Designing a nanobody against isopentenyl-diphosphate delta-isomerase

The target was isopentenyl-diphosphate delta-isomerase from Desulfobacterales, and the binder was a 115-residue nanobody. All structures and binding effects described here were computed, not measured.

Target sequence: METVQEFVVLVDEQDRQIGIQAKQDVHSHNTPLHRAFSLFLFNPENRLLLQQRARIKKTWPLVWSNSCCGHPEPGESYEHAVIRRARFELGINVQKLHKISDYRYCFSKNGIVENEICPIFSGYYDGDVQPNQEEVESVKWIDWEAWVDETRRFPHRYSPWCIEETGIMASMDSFWSLGKIKQIGENPHRSRQCQRMLGAFYFL

Starting nanobody: QVQLQESGGGLVQAGGSLRLSCAVSGITSRINAMYWYRQAPGKQRELVAIILKDGNPFYADSAKGRFTISRDNTKNTVYLQMDNLKPEDTAVYYCNALDDIDRYWGQGTQVTVSS

Computed backbone of the complex, before any changes:
Amino acid sequence: METVQEFVVLVDEQDRQIGIQAKQDVHSHNTPLHRAFSLFLFNPENRLLLQQRARIKKTWPLVWSNSCCGHPEPGESYEHAVIRRARFELGINVQKLHKISDYRYCFSKNGIVENEICPIFSGYYDGDVQPNQEEVESVKWIDWEAWVDETRRFPHRYSPWCIEETGIMASMDSFWSLGKIKQIGENPHRSRQCQRMLGAFYFL
Amino acid sequence: QVQLQESGGGLVQAGGSLRLSCAVSGITSRINAMYWYRQAPGKQRELVAIILKDGNPFYADSAKGRFTISRDNTKNTVYLQMDNLKPEDTAVYYCNALDDIDRYWGQGTQVTVSS
């Protein structure tokens, strides 16, 4: 099949589009700020779906992380990007999609920087997922309260954005249970200031 | 739900100009962005230009300074003005639209730039 060149959306700190860049070229020692998203997918038993990143991924291969991450394409809404990538990576149509919080991060590993505006979404799905093995090595469901405890006790086992995002969600009273999840308009939790973290953030 | 038809391609000598048109029909009110892509034989289909719903344009490096994307909402048409054409601009040019649900492609129009 013929491939289409993928692009990410370059943004300023107010999430205003200021440019585009080829996805294959965006990650470097000086990665420009660009759009991403994170999805936390829940089932009827209030369990979070975790995904283990595929072996062939260039960044954080085989690391356990939240349900799905991705990049909006130019002109694509965050919500459409979440739905598109959940279909592609997990074989599902996400239900009850809600933006939980704004989030901004900058992490470095092995000289490669991730520098993203990355709003956090929750979603719901009742049924089996169909992981795409090109993107996902493995999946598992974990009880939300057990997951929050796991991230506090063993933060180094998981992707750094997943740890921070879990902490943000756990600190928000309005996102306590699936039956109580509500859309928050302006996020009372401020985005973290970007700092280049050569592993020190998650090993203190 | 959205249909796209390109026109305006053809043969032009290097240094010349062409204006491509993309007629848009169907349900257009939810279109978030319009794009021009191009594909030379044996190459990946590459982005040329984007125009967002608010009218802001963005260009790939290969097009910057030479090409202009624009839109006429009264005709539901998106244009690509291509100036100072070079032989390496030879490709099939595709119009593309993105709405909240899907991405739509036109059939393409051939542009050939002779030296």

Residues are numbered sequentially along each chain, not by an antibody scheme. In the starting model, the nanobody's framework lay along the target's N-terminal stretch, from Glu2 to Phe7. CDR2 reached the target's Gln17 to Gly19, and all three CDRs met a target loop beginning at Glu73, with CDR3 extending to the helical His80. Each step mutated the current lead, the best design so far, and was compared with it.

Step 1. Y35F altered a CDR1 tyrosine that rested on the target's Pro74 and hydrogen-bonded to its backbone. With this mutation, the complex was predicted to be less stable. No reliable pose emerged. Removing the hydroxyl while keeping the bulky ring may have left a backbone polar group covered but unpaired.

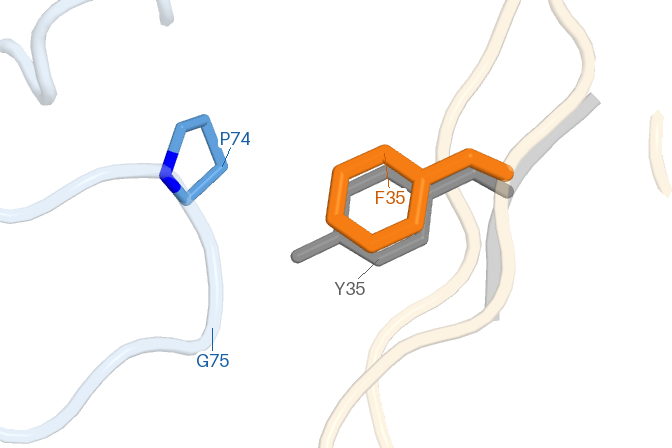
Y35F beside the target's Pro74 and Gly75, with the old side chain gray, the new one orange and target residues blue. Throughout, dashed lines are the polar contacts of just the one model drawn; the discussion ignores those that don't recur across predictions.

Step 2. Y35H and I50W replaced that tyrosine and a CDR2 isoleucine, both in contact with the target's Pro74. The prediction for the pair was that binding deteriorated sharply. The variant could not be placed with confidence. Tryptophan might have crowded the proline, but the two effects could not be separated.

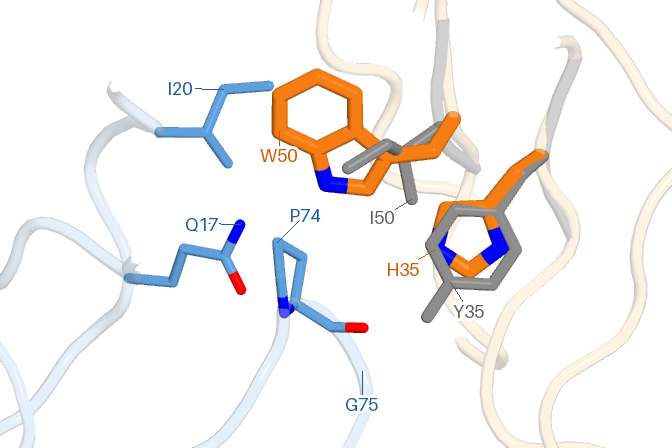
Y35H and I50W overlaid on the earlier pose, near the target's Gln17, Ile20, Pro74 and Gly75.

Step 3. L98F enlarged a CDR3 residue lying against the target's Glu76. This raised the predicted affinity, and the variant became the current lead. The ring covered the target's Gly75, Glu76 and His80, probably helped by glycine leaving the backbone exposed to a flat side chain. The binder's Asp100 gained hydrogen bonds to Ser77 and its Ala60 met Phe7, while its Ile101 lost a backbone hydrogen bond to His80.

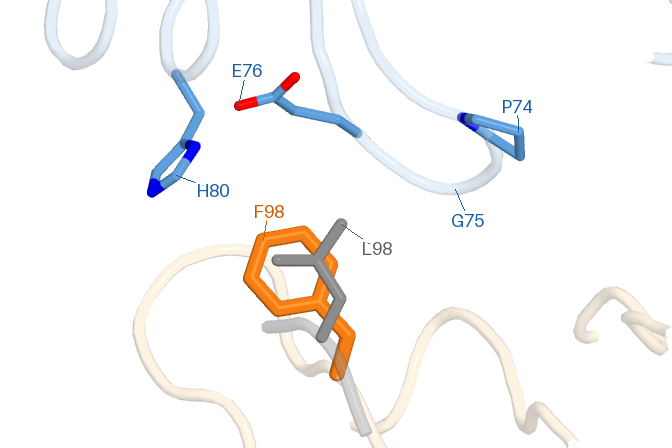
L98F with the target's Pro74, Gly75, Glu76 and His80.

Step 4. N32H in CDR1 and L52V in CDR2 changed residues that grazed the target's Gly75; Leu52 also brushed Gln17. Bearing both, the binder was expected to bind much less strongly. Its pose was uncertain, and such faint original contacts did not explain the loss or single out either mutation.

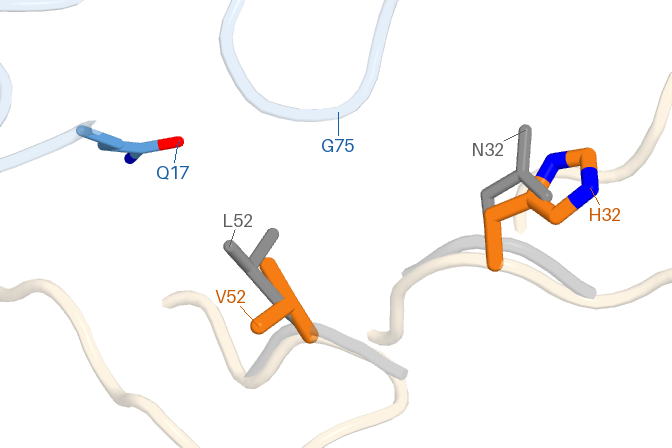
N32H and L52V overlaid on the earlier pose, with the target's Gln17 and Gly75.

Step 5. F58H replaced a CDR2 ring spanning the target's Gln17 to Ile20, and D100L replaced the CDR3 aspartate hydrogen-bonded to Ser77. Modelled engagement with the target faded greatly. No dependable pose remained. A greasy contact had become more polar and a polar one greasy, and either could have been costly.

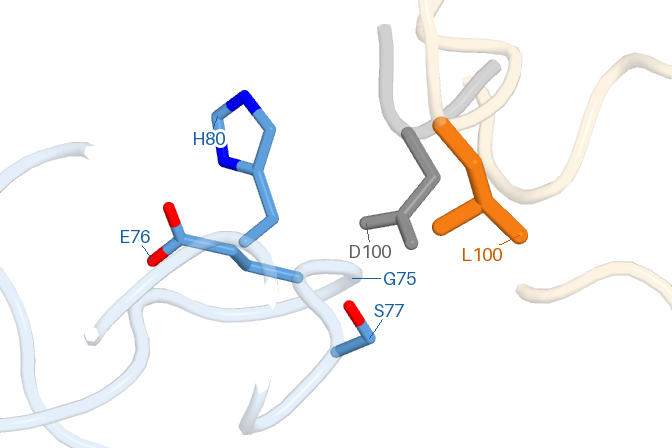
D100L overlaid on the earlier pose, near the target's Gly75, Glu76, Ser77 and His80.

Step 6. I50K changed the isoleucine against the target's Pro74, this time alone. The resulting complex was computed to be far less stable. There was no convincing pose. Proline offers a nonpolar ring, probably a poor neighbor for a charged group that needs water or an acidic partner.

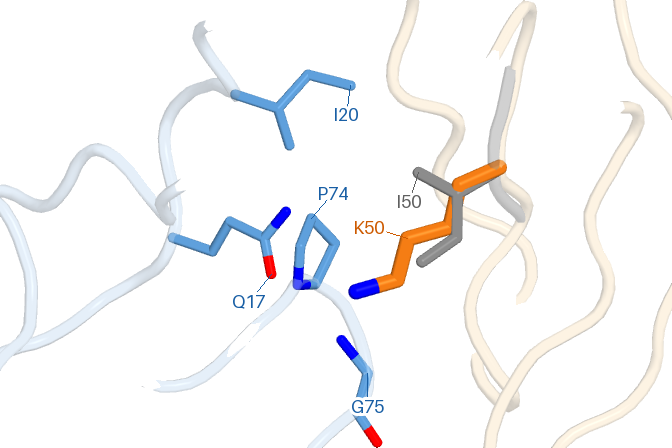
I50K overlaid on the earlier pose, with the target's Gln17, Ile20, Pro74 and Gly75.

Step 7. A33L lengthened a CDR1 side chain that just reached the target's Gly75. The takeaway was a steep decline in predicted binding. The model did not settle on a pose. Plausibly, there was little room for more than a methyl group beside this loop.

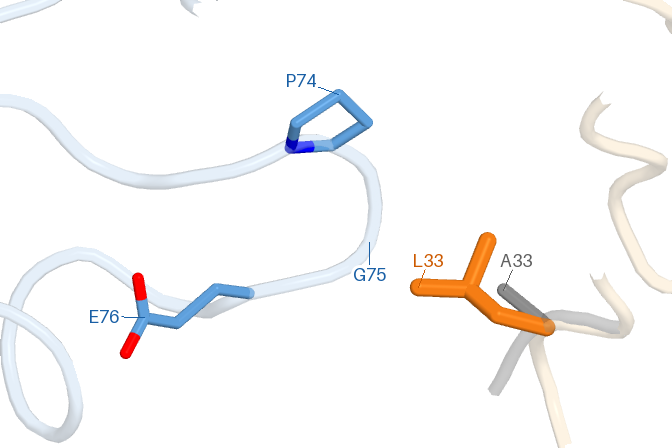
A33L overlaid on the earlier pose, beside the target's Pro74, Gly75 and Glu76.

Step 8. D100N swapped the acid bonded to the target's Ser77, at both side chain and backbone, for an amide. It lowered predicted affinity greatly, leaving the pose in doubt. Asparagine has nearly the same shape, so aspartate's charge or its two accepting oxygens probably mattered.

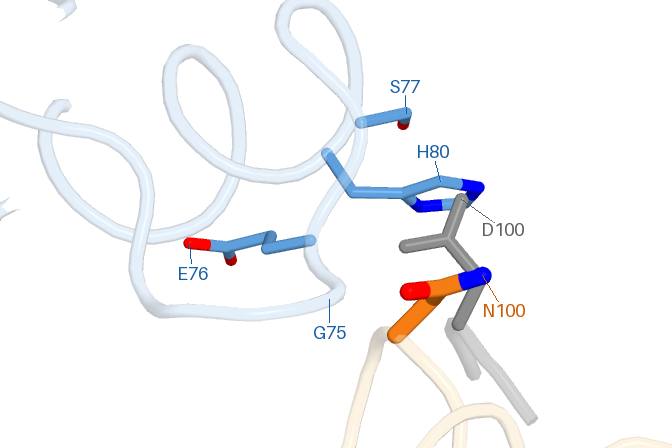
D100N with the target's Gly75, Glu76, Ser77 and His80.

Step 9. Y59L changed a CDR2 tyrosine in marginal contact with the target's Ile20. With leucine there, the binder was predicted to bind far more weakly. No trustworthy pose resulted. The contact was too slight to explain this, though the tyrosine may have supported the nanobody's own fold.

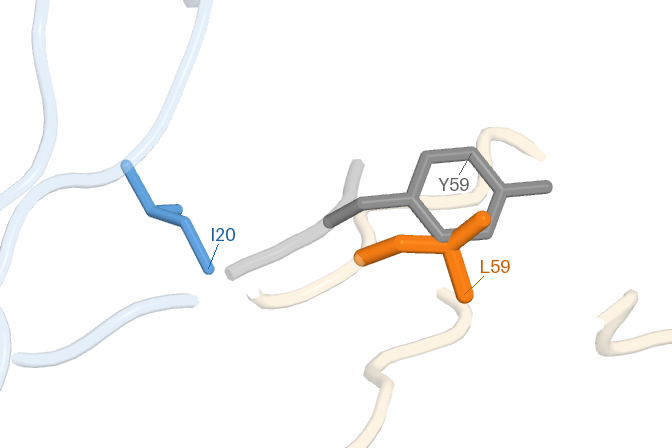
Y59L near the target's Ile20.

Step 10. Y59E put an acid at that same position, while F98Y added a hydroxyl to the ring covering the target's Gly75, Glu76 and His80. The variant's computed engagement fell off steeply, and its placement was unreliable. Given step 9, losing Tyr59 might have been enough, but neither mutation was isolated.

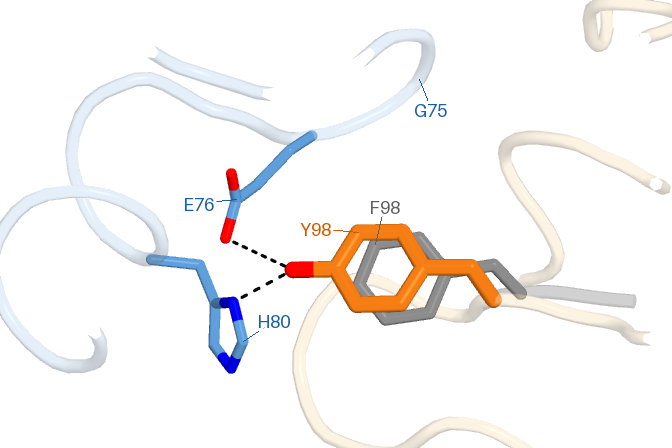
F98Y with the target's Gly75, Glu76 and His80.

Step 11. L52D placed a charge where leucine had skimmed the target's Gln17 and Gly75. The complex was expected to be much less stable. No clear pose was found. Shielding a carboxylate from water without a positive partner could have been the cost.

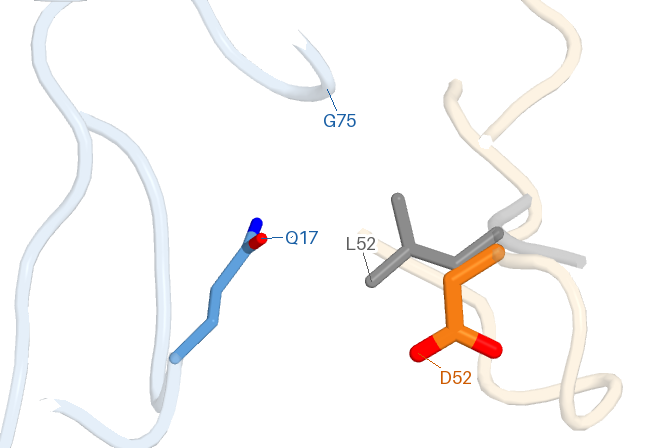
L52D near the target's Gln17 and Gly75.

Step 12. Y35S removed the ring bonded to the target's Pro74 backbone, and F98Y again modified the ring over Gly75, Glu76 and His80. Predicted binding improved, and both mutations entered the current lead. Ser35 made no lasting target contact, while Tyr98 hydrogen-bonded to Glu73 and still covered Gly75 and Glu76. The binder's Leu47 reached Pro74 and its Gln44 engaged Glu2, but Asp100 lost its side-chain bonds to Ser77. The Tyr35 bond was thus dispensable here. Serine may have made room for the interface to resettle, though credit belonged to the pair.

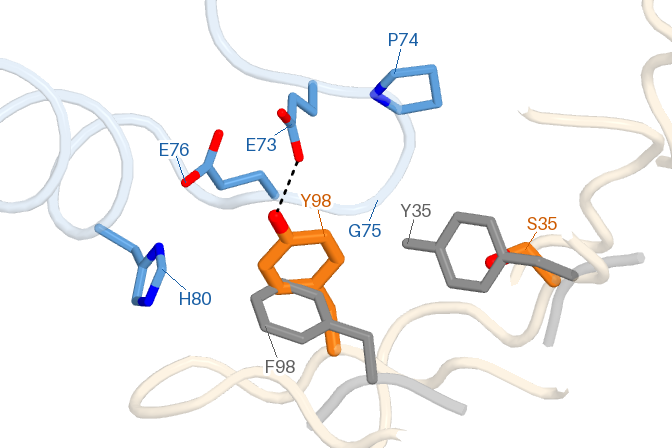
Y35S and F98Y with the target's Glu73, Pro74, Gly75, Glu76 and His80.

Step 13. L52F enlarged the leucine, which now lay against the target's Gln17. This increased the modelled affinity and was carried forward. Phe52 touched both Gln17 and Pro74, suggesting that a large nonpolar ring bridged the two target segments better than smaller side chains could. The binder's Asn32 gained a hydrogen bond to the Gly75 backbone, and its Leu47 traded Pro74 for a backbone bond to Gln5. Gln44 let go of Glu2.

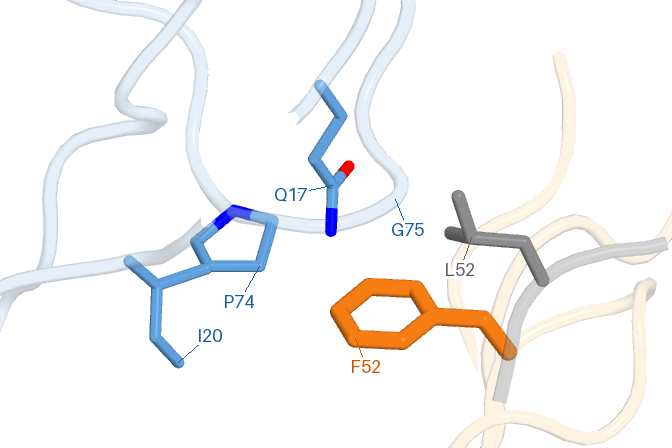
L52F with the target's Gln17, Ile20, Pro74 and Gly75.

Step 14. P57A changed a CDR2 proline with no consistent target contact. Carrying alanine, the binder was predicted to hold the target much less tightly. Its pose became uncertain. Contacts offered no explanation, but proline's rigidity may have helped position the binder's Phe52 and Phe58.

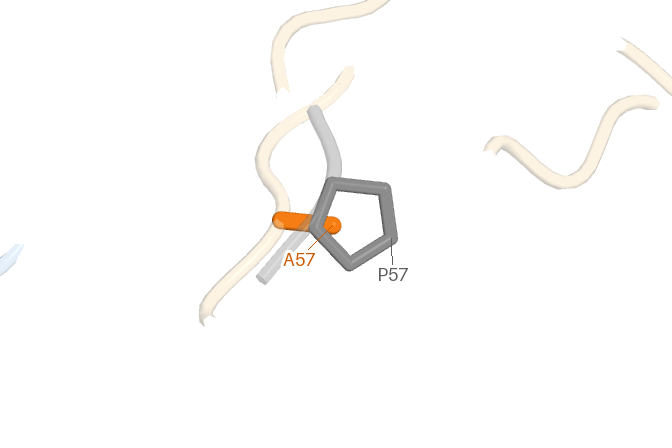
P57A, with no target residue close enough to be drawn.

Step 15. D100Q replaced the aspartate, now bonded to the target's Ser77 only through its own backbone. Predicted engagement weakened greatly, with no secure pose. Glutamine keeps that backbone, so the short, charged side chain may have been shaping CDR3, which would also fit the leucine and asparagine results.

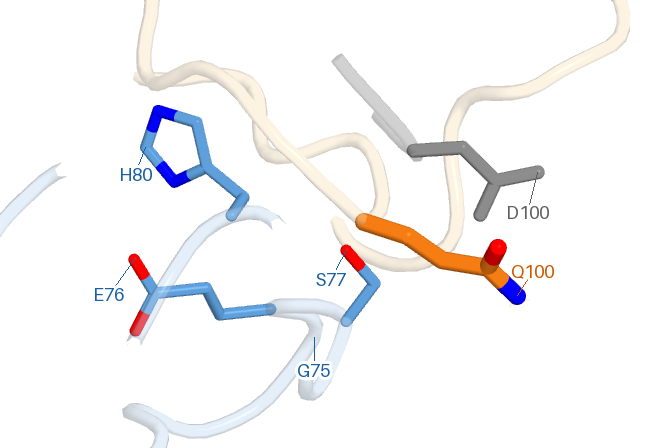
D100Q overlaid on the earlier pose, with the target's Gly75, Glu76, Ser77 and His80.

Step 16. Y98F removed the hydroxyl from the ring lying on the target's Glu73, Gly75 and Glu76. Without it, the complex was computed to be far less stable, and no pose was well supported. Phenylalanine had served in step 3, so the preference for tyrosine apparently depended on its neighbors, now including Ser35 and Phe52. The current lead no longer showed the hydrogen bond to Glu73, leaving the reason unclear.

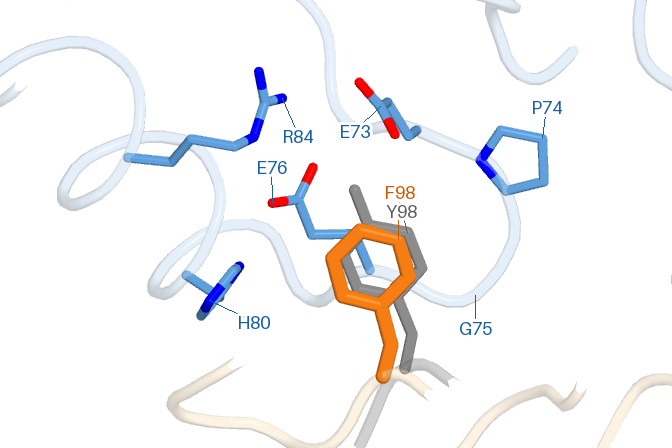
Y98F with the target's Glu73, Pro74, Gly75, Glu76, His80 and Arg84.

Step 17. T28I changed a CDR1 threonine that had no persistent contact with the target. The prediction was that binding improved, and the mutation was kept. Ile28 made no stable contact either, so the interface did not explain the gain; an effect on loop shape was one possibility.

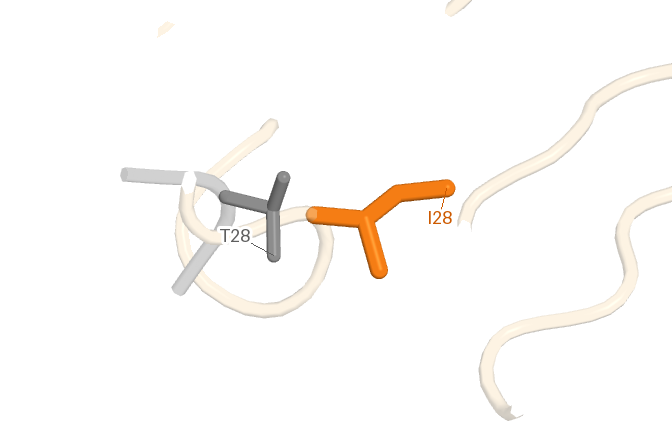
T28I, with no target residue near enough to be shown.

The best design overall carried T28I, Y35S, L52F and L98Y. It was predicted to bind far better than the starting nanobody, with a confidently modelled interface.

Final nanobody: QVQLQESGGGLVQAGGSLRLSCAVSGIISRINAMSWYRQAPGKQRELVAIIFKDGNPFYADSAKGRFTISRDNTKNTVYLQMDNLKPEDTAVYYCNAYDDIDRYWGQGTQVTVSS

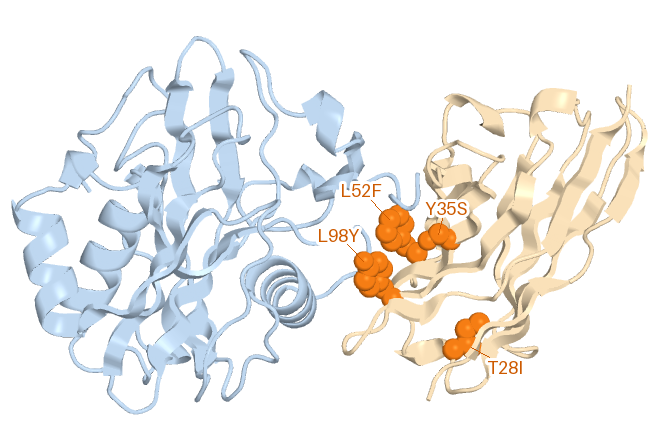
The final complex, with the target pale blue, the binder pale orange and side chains that differ from the start as orange spheres.

For this target, the predictions favored covering the Glu73 to Ser77 loop with rings and nonpolar side chains, edged by hydrogen bonds. On the binder, that meant Ile50 against Pro74, Phe52 bridging Pro74 and Gln17, and an aromatic at 98, tyrosine when accompanied by Ser35 and Phe52. Asn32 bonded to the target's Gly75 backbone, Asp100 to Ser77 and Asp102 to His80, while Phe58 rested on Ile20. The framework supplied a second anchor, never mutated here: Tyr37, Gln44, Arg45, Leu47 and Trp105 held the target's Thr3 to Phe7 through packing and hydrogen bonds, several between backbones.

The predictions disfavored lysine at binder position 50, aspartate at 52, added bulk at 33, phenylalanine in place of Tyr35, and even conservative replacement of Asp100. They also favored keeping Pro57 and Tyr59 and adopting Ile28, although these had little or no contact with the target.